Student: The target is a GNAT-family acetyltransferase from Campylobacter. Its site mixes exposed strand backbone, greasy side chains and charges of both signs. How does a nanobody satisfy all three?

Target sequence: MKFIFKHFSSLSVSEFYEIIRLRIKIFVVEQKCAYEECDEKDKDAYFLMVLSDDAQLVGTLRILKRGVSFPQISIGRVAVDARYRGQRIARQMLEAAINFYC

Starting nanobody: EVQLVESGGGLVQAGGSLRLSCAASGSISSNDIMGWYRQAPGKQRVVVASITSGGSTSYSNSVKGRFTISRDNAKNTVYLQMNSLKPEDTAVYYCWLYGYGGNIYWGQGTQVTVSS

Backbone model:
Amino acid sequence: MKFIFKHFSSLSVSEFYEIIRLRIKIFVVEQKCAYEECDEKDKDAYFLMVLSDDAQLVGTLRILKRGVSFPQISIGRVAVDARYRGQRIARQMLEAAINFYC
Amino acid sequence: EVQLVESGGGLVQAGGSLRLSCAASGSISSNDIMGWYRQAPGKQRVVVASITSGGSTSYSNSVKGRFTISRDNAKNTVYLQMNSLKPEDTAVYYCWLYGYGGNIYWGQGTQVTVSS
Repeated sequence: MKFIFKHFSSLSVSEFYEIIRLRIKIFVVEQKCAYEECDEKDKDAYFLMVLSDDAQLVGTLRILKRGVSFPQISIGRVAVDARYRGQRIARQMLEAAINFYC
Repeated sequence: EVQLVESGGGLVQAGGSLRLSCAASGSISSNDIMGWYRQAPGKQRVVVASITSGGSTSYSNSVKGRFTISRDNAKNTVYLQMNSLKPEDTAVYYCWLYGYGGNIYWGQGTQVTVSS
């Protein structure tokens, strides 16, 4: 698996589409989350994309730099494809995001 | 909305032990992940340990064999037992929780100081 960090401004349209698709699949369809998915914070965020060996997006999260929610960083929108949850990917993603410096 | 409150920090001599606690309150799901990270003055954040609601644990290499993370799901509390403490372990320790809706929450931090 491949872990890629990109700022919103560096995402292609296709990359952002796949991020939003995965978030909607997990939070809206699966979890029935009643929160507005696009809250404008995405535009100022870094994104982690976790890609399978066949380049499918299987995990994502967003990182907001300090001054938004916490004095350090804010990590949210953690989503993992259901097929990959038994592989501890969410933990690896959170650890990578906590260690993220840029 | 989730609130995290850490406790158990303090001053200890090298080779000593401390037990950190972090109690979570508010809108908490049954499928969360809780953990700790630390940050020393002028240093970058370092992940310490994490634990799933099912009890699966992960540790950074620098603390393996010395630190133990555990949790009490009924109290929504995570613990970090820190043994064989070294001066290099001196930092502010922050609790975190990944919960419902894909959000992560942070505690205020608790200071751990290990004297030589």

Tutor: We can follow that through replacements, each made on the best design so far, the parent sequence. All structures and binding outcomes here are computed, not measured. Numbering runs sequentially along each chain, without an antibody scheme.

Student: Is complex formation favoured or disfavoured by Ser58Asp + Tyr98Leu in the nanobody?

Tutor: Favoured, in the prediction, and both carry forward. In CDR2, Ser58 hydrogen-bonds to target Glu95, whereas Asp58 lies against target Arg88 and forms a salt bridge with Arg91. In CDR3, Leu98 keeps tyrosine's contact with target Val78 but loses Leu94. Charge pairing plausibly helps, though the pose shifts and neither replacement is isolated.

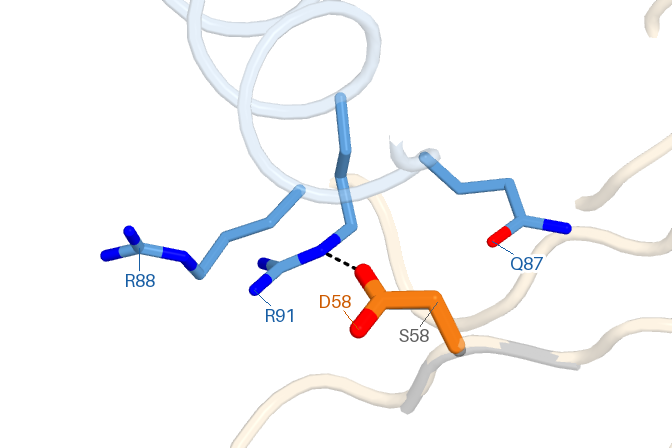
Ser58Asp by target Gln87, Arg88 and Arg91, with the old binder laid onto the new pose (old side chain gray, new orange, target blue). These views use one predicted model apiece and draw its polar contacts as dashes; some don't hold up in repeat predictions, and the text doesn't count them.

Student: How's binding affected by Ser56Pro + Ile104Gly?

Tutor: Negatively, as modelled. Pro56 gains a backbone hydrogen bond to target Gln87, where serine had no lasting partner. Gly104 bonds to target Ile75 through the backbone but lacks isoleucine's hydrophobic contact with Ile75 and Leu94, which may be the greater loss.

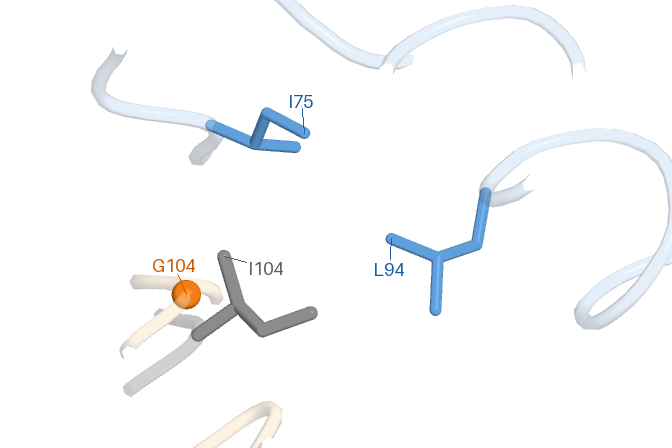
Ile104Gly by target Ile75 and Leu94.

Student: Would swapping the parent sequence for Ser50Arg + Gly102Leu improve our hit?

Tutor: No, it's a large predicted setback. In the parent, Ser50 has no consistent contact, while Gly102 pairs its backbone with target Arg77 and Val78. The variant cannot be placed reliably, so crowding by leucine is only a guess.

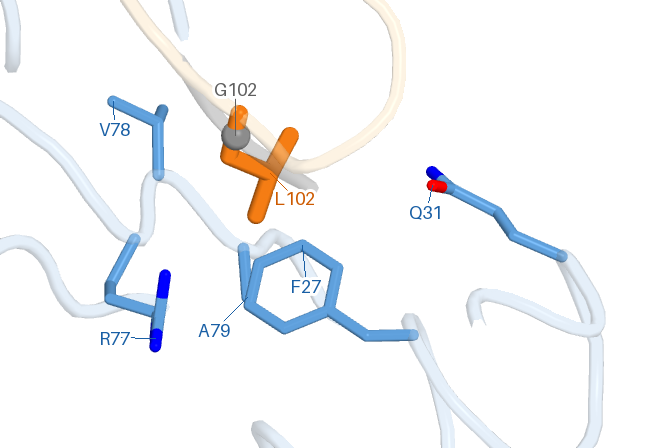
Gly102Leu laid onto the earlier pose, near target Phe27, Arg77 and Val78.

Student: Can you tell me whether Leu98Asn improves or worsens binding?

Tutor: Neither; the prediction looks neutral, so leucine stays. Asparagine only grazes target Val78, suggesting that leucine's firmer contact there is dispensable.

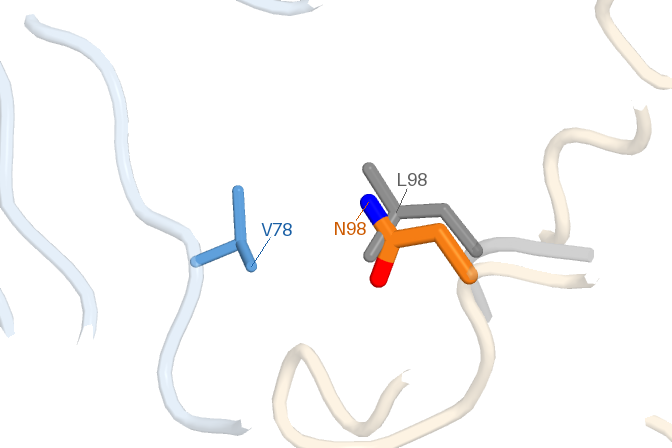
Leu98Asn by target Val78.

Student: Does Ser50Asn + Leu98Tyr favour or disfavour the complex?

Tutor: It's predicted to disfavour it. Position 50 still has no regular partner, and Tyr98 adds a hydrogen bond to target Val78's backbone. However, binder framework residue Arg45 loses its bonds to target Ile98 and Asn99, which may outweigh that gain.

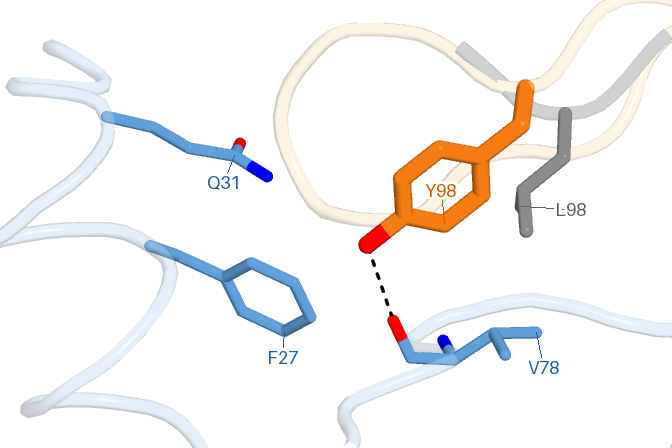
Leu98Tyr by target Phe27, Gln31 and Val78.

Student: How does binding respond to Leu98Thr + Asn103Asp?

Tutor: Hardly at all, as computed. Thr98 lets go of target Val78. Asp103, like the asparagine before it, only brushes target Arg77, so its new charge finds no salt bridge.

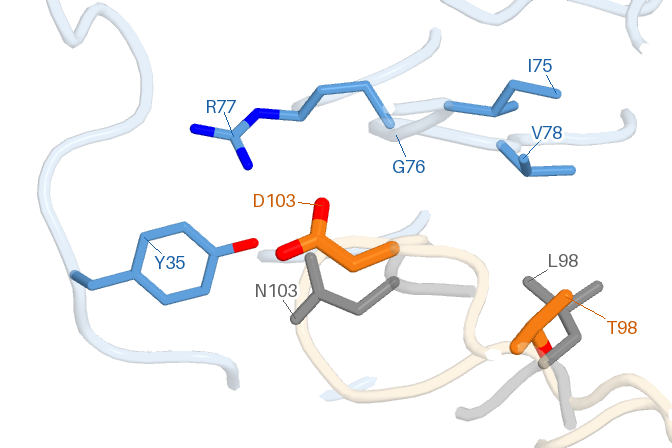
Leu98Thr + Asn103Asp by target Ile75, Gly76, Arg77 and Val78.

Student: Would moving to Ile104Arg be an improvement?

Tutor: No, the predicted setback is severe, with no dependable pose. Isoleucine rests against target Ile75 and Leu94, and burying a long, charged side chain among those hydrocarbons is probably costly.

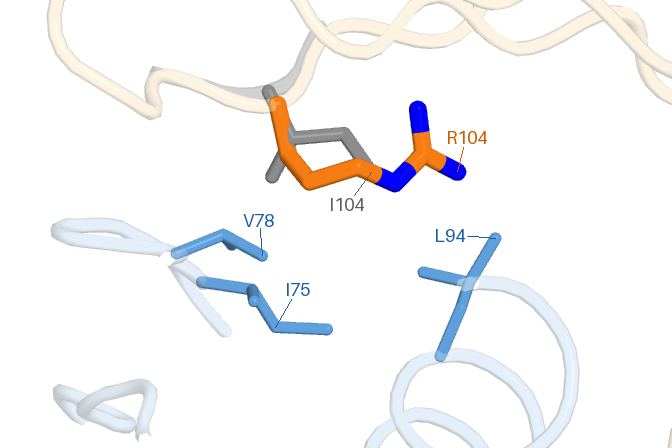
Ile104Arg by target Ile75, Val78 and Leu94.

Student: Does Tyr100Gly improve or worsen binding?

Tutor: Neither, in the model. The ring's contact with target Cys33 disappears and that with Gln31 fades, so this tyrosine seems to contribute little.

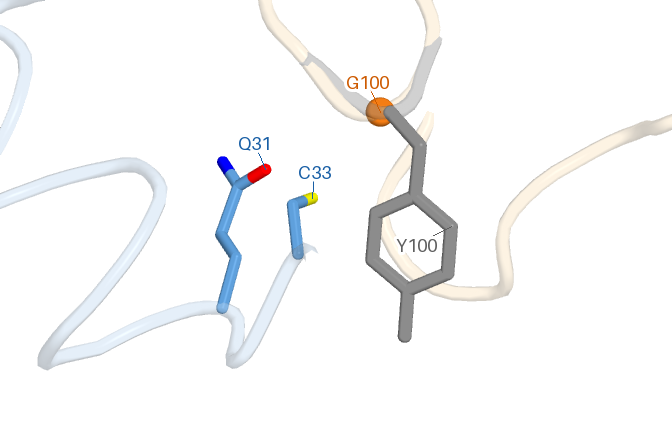
Tyr100Gly by target Gln31 and Cys33.

Student: Is the complex favoured or disfavoured by Gly101Arg?

Tutor: Favoured, by prediction, and it joins the parent sequence. Glycine offers a backbone hydrogen bond to target Gln31. Arginine stretches along target Cys33 and Tyr35 and forms a salt bridge with Glu37. Those gains apparently outweigh the nearby positive charge of target Arg77.

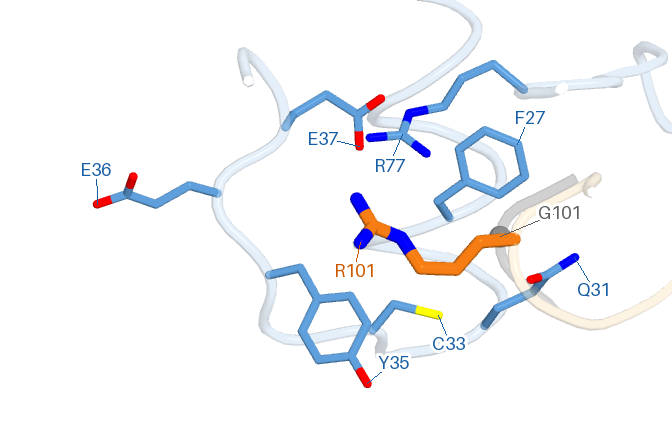
Gly101Arg by target Cys33, Tyr35, Glu37 and Arg77.

Student: How's binding affected by Arg101Asn + Asn103Trp?

Tutor: Negatively, the model suggests. Trp103 turns a glancing contact into packing against target Phe70, Ile75 and Gly76. Asn101 keeps target Tyr35 but gives up Cys33 and the Glu37 salt bridge, a loss the added ring may not repay.

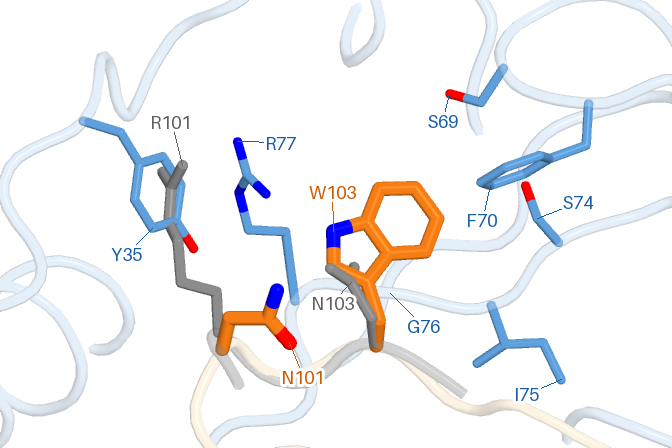
Arg101Asn + Asn103Trp by target Tyr35, Phe70, Ile75 and Gly76.

Student: Would trading the parent sequence for Arg101Gly + Gly102Tyr help?

Tutor: No, predicted binding is far worse. Tyr102 reaches target Phe27, Gln31 and Cys33, but its backbone no longer bonds to Val78. The salt bridge from binder position 101 also goes, so either replacement could be responsible.

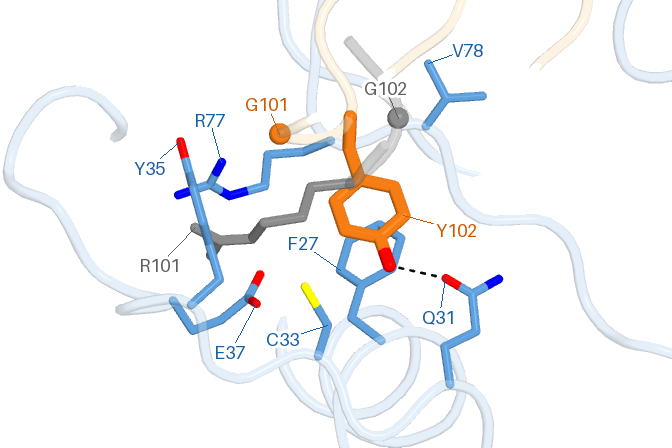
Arg101Gly + Gly102Tyr by target Phe27, Glu37, Arg77 and Val78.

Student: Can you tell me whether Gly102Leu + Ile104Glu improves or worsens binding?

Tutor: It worsens predicted binding greatly, leaving no trustworthy arrangement to inspect. Leucine may obstruct glycine's close approach to the target strand, while glutamate would bring charge to isoleucine's hydrophobic partners, target Ile75, Val78 and Leu94.

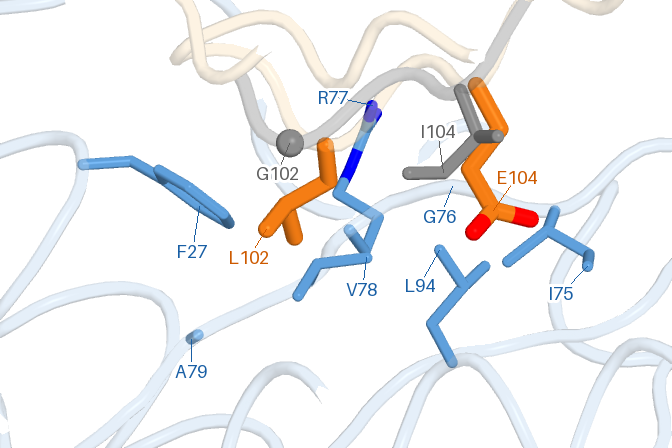
Gly102Leu + Ile104Glu laid onto the earlier pose, near target Ile75, Arg77, Val78 and Leu94.

Student: Does Tyr100Arg + Ile104Val favour or disfavour complex formation?

Tutor: It favours it in the model, and both are kept. Arg100 retains target Cys33, drops Tyr35 and hydrogen-bonds to the Gln31 backbone. The smaller Val104 loses target Val78 but preserves the backbone bond to Ile75 and contact with Ile75 and Leu94. Binder Arg101 also gains contacts with target Phe27, Gln31 and Arg77. The loop may settle better overall, but this trial cannot divide the credit.

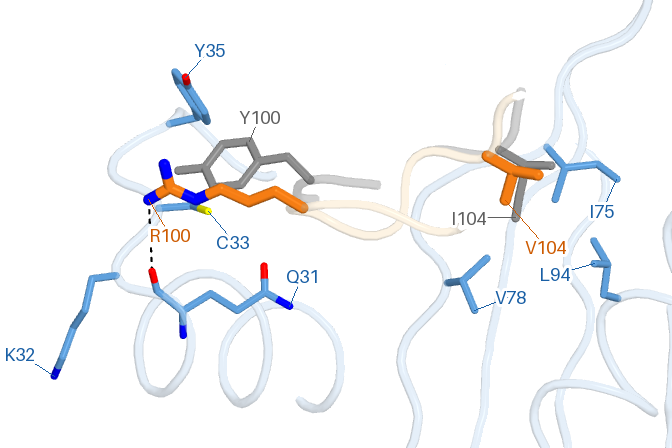
Tyr100Arg + Ile104Val by target Gln31, Cys33, Ile75 and Leu94.

Student: What happens to binding with Gly102Gln + Val104Ile?

Tutor: It's predicted to fall sharply. Local contacts don't explain why: both positions keep their backbone bonds, Gln102 adds target Phe27, and Ile104 regains Val78. Binder Arg100 does lose target Gln31 and Cys33, so a side chain at 102 might disturb the neighbouring loop.

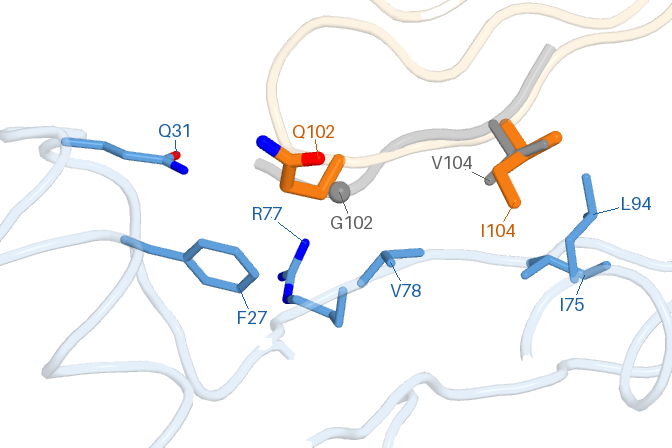
Gly102Gln + Val104Ile by target Phe27, Ile75, Arg77 and Val78.

Student: Would the Trp96Phe variant improve our hit?

Tutor: No, it's a lateral change in the prediction. Either ring rests against target Leu94, so the smaller aromatic seems sufficient.

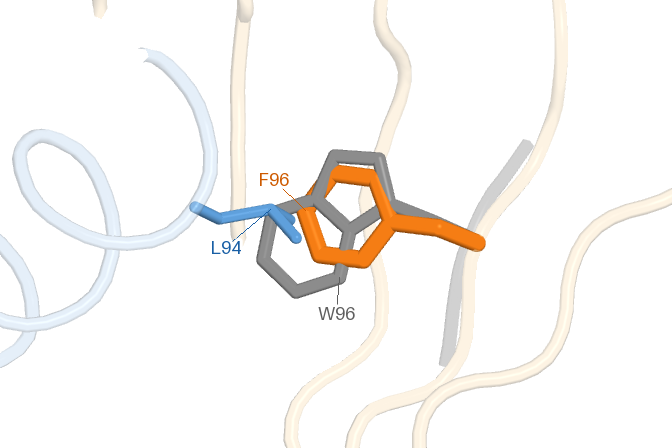
Trp96Phe by target Leu94.

Student: Does Arg100Ile improve or worsen binding?

Tutor: Neither, as computed, so arginine stays. Isoleucine keeps target Cys33 without the hydrogen bond to Gln31, suggesting that this bond is not essential.

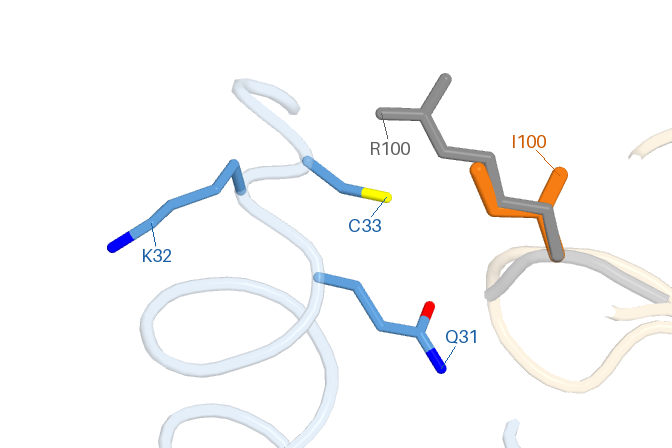
Arg100Ile by target Gln31, Lys32 and Cys33.

Student: Is complex formation favoured or disfavoured by Gly102Trp + Val104Leu?

Tutor: Strongly disfavoured, in the prediction. Leu104 keeps valine's contacts. Trp102 lies against target Phe27 and Val78 but forfeits the backbone bonds to Arg77 and Val78, and binder Arg100 again loses its partners. Bulk at 102 is the likelier cause.

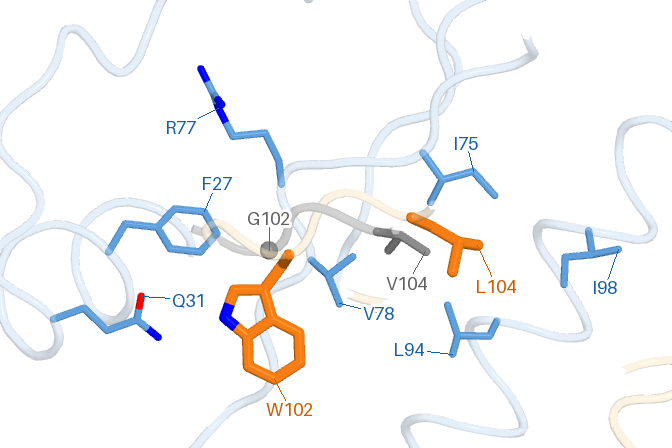
Gly102Trp + Val104Leu by target Phe27, Ile75, Arg77, Val78 and Leu94.

Student: How's binding affected by Tyr59Asp?

Tutor: It isn't, really, in the model. Either residue merely skims target Arg91, so an acid here misses the pairing that neighbouring binder Asp58 achieves.

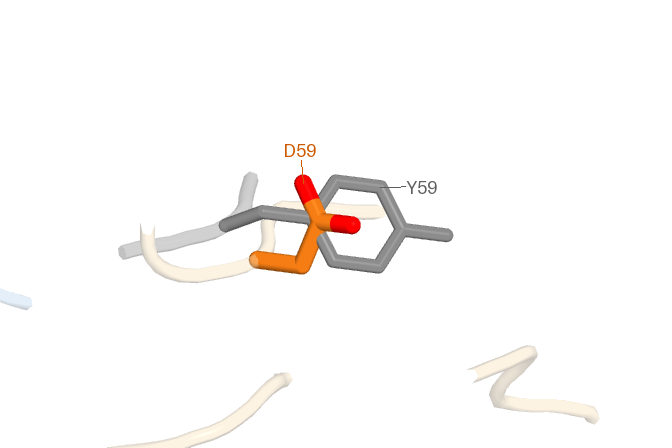
Tyr59Asp, with no target residue near enough to draw.

Student: Which design comes out best overall?

Tutor: The one carrying Ser58Asp + Tyr98Leu + Tyr100Arg + Gly101Arg + Ile104Val. Its predicted binding is far better than the start's, with moderate confidence in the modelled interface.

Final sequence: EVQLVESGGGLVQAGGSLRLSCAASGSISSNDIMGWYRQAPGKQRVVVASITSGGSTDYSNSVKGRFTISRDNAKNTVYLQMNSLKPEDTAVYYCWLLGRRGNVYWGQGTQVTVSS

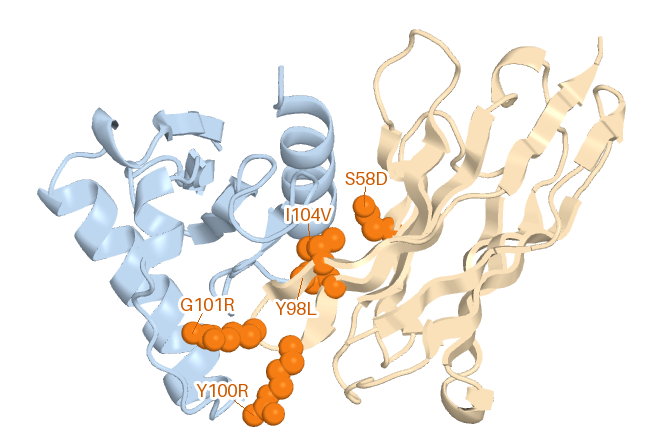
The whole final complex, target pale blue and binder pale orange, with side chains that differ from the start as orange spheres.

Student: So what does this target want from a binder?

Tutor: The predictions favour a CDR3 whose backbone pairs with target Ile75, Arg77 and Val78, with glycine at binder position 102 and a branched hydrophobic residue, valine or isoleucine, at 104. Around that, they favour complementary charges: binder Arg101 reaching target Glu37, and probably Asp58 facing target Arg88 and Arg91. An aromatic at binder position 96 meets target Leu94, while framework Tyr37, Arg45 and Val47, never varied here, cover the same helix. Binder positions 59, 98 and 100 are more forgiving.

They argue against charge at 104, giving up Arg101, or adding bulk at 102. Every variant replacing Gly102 fares far worse, although each also carries another replacement.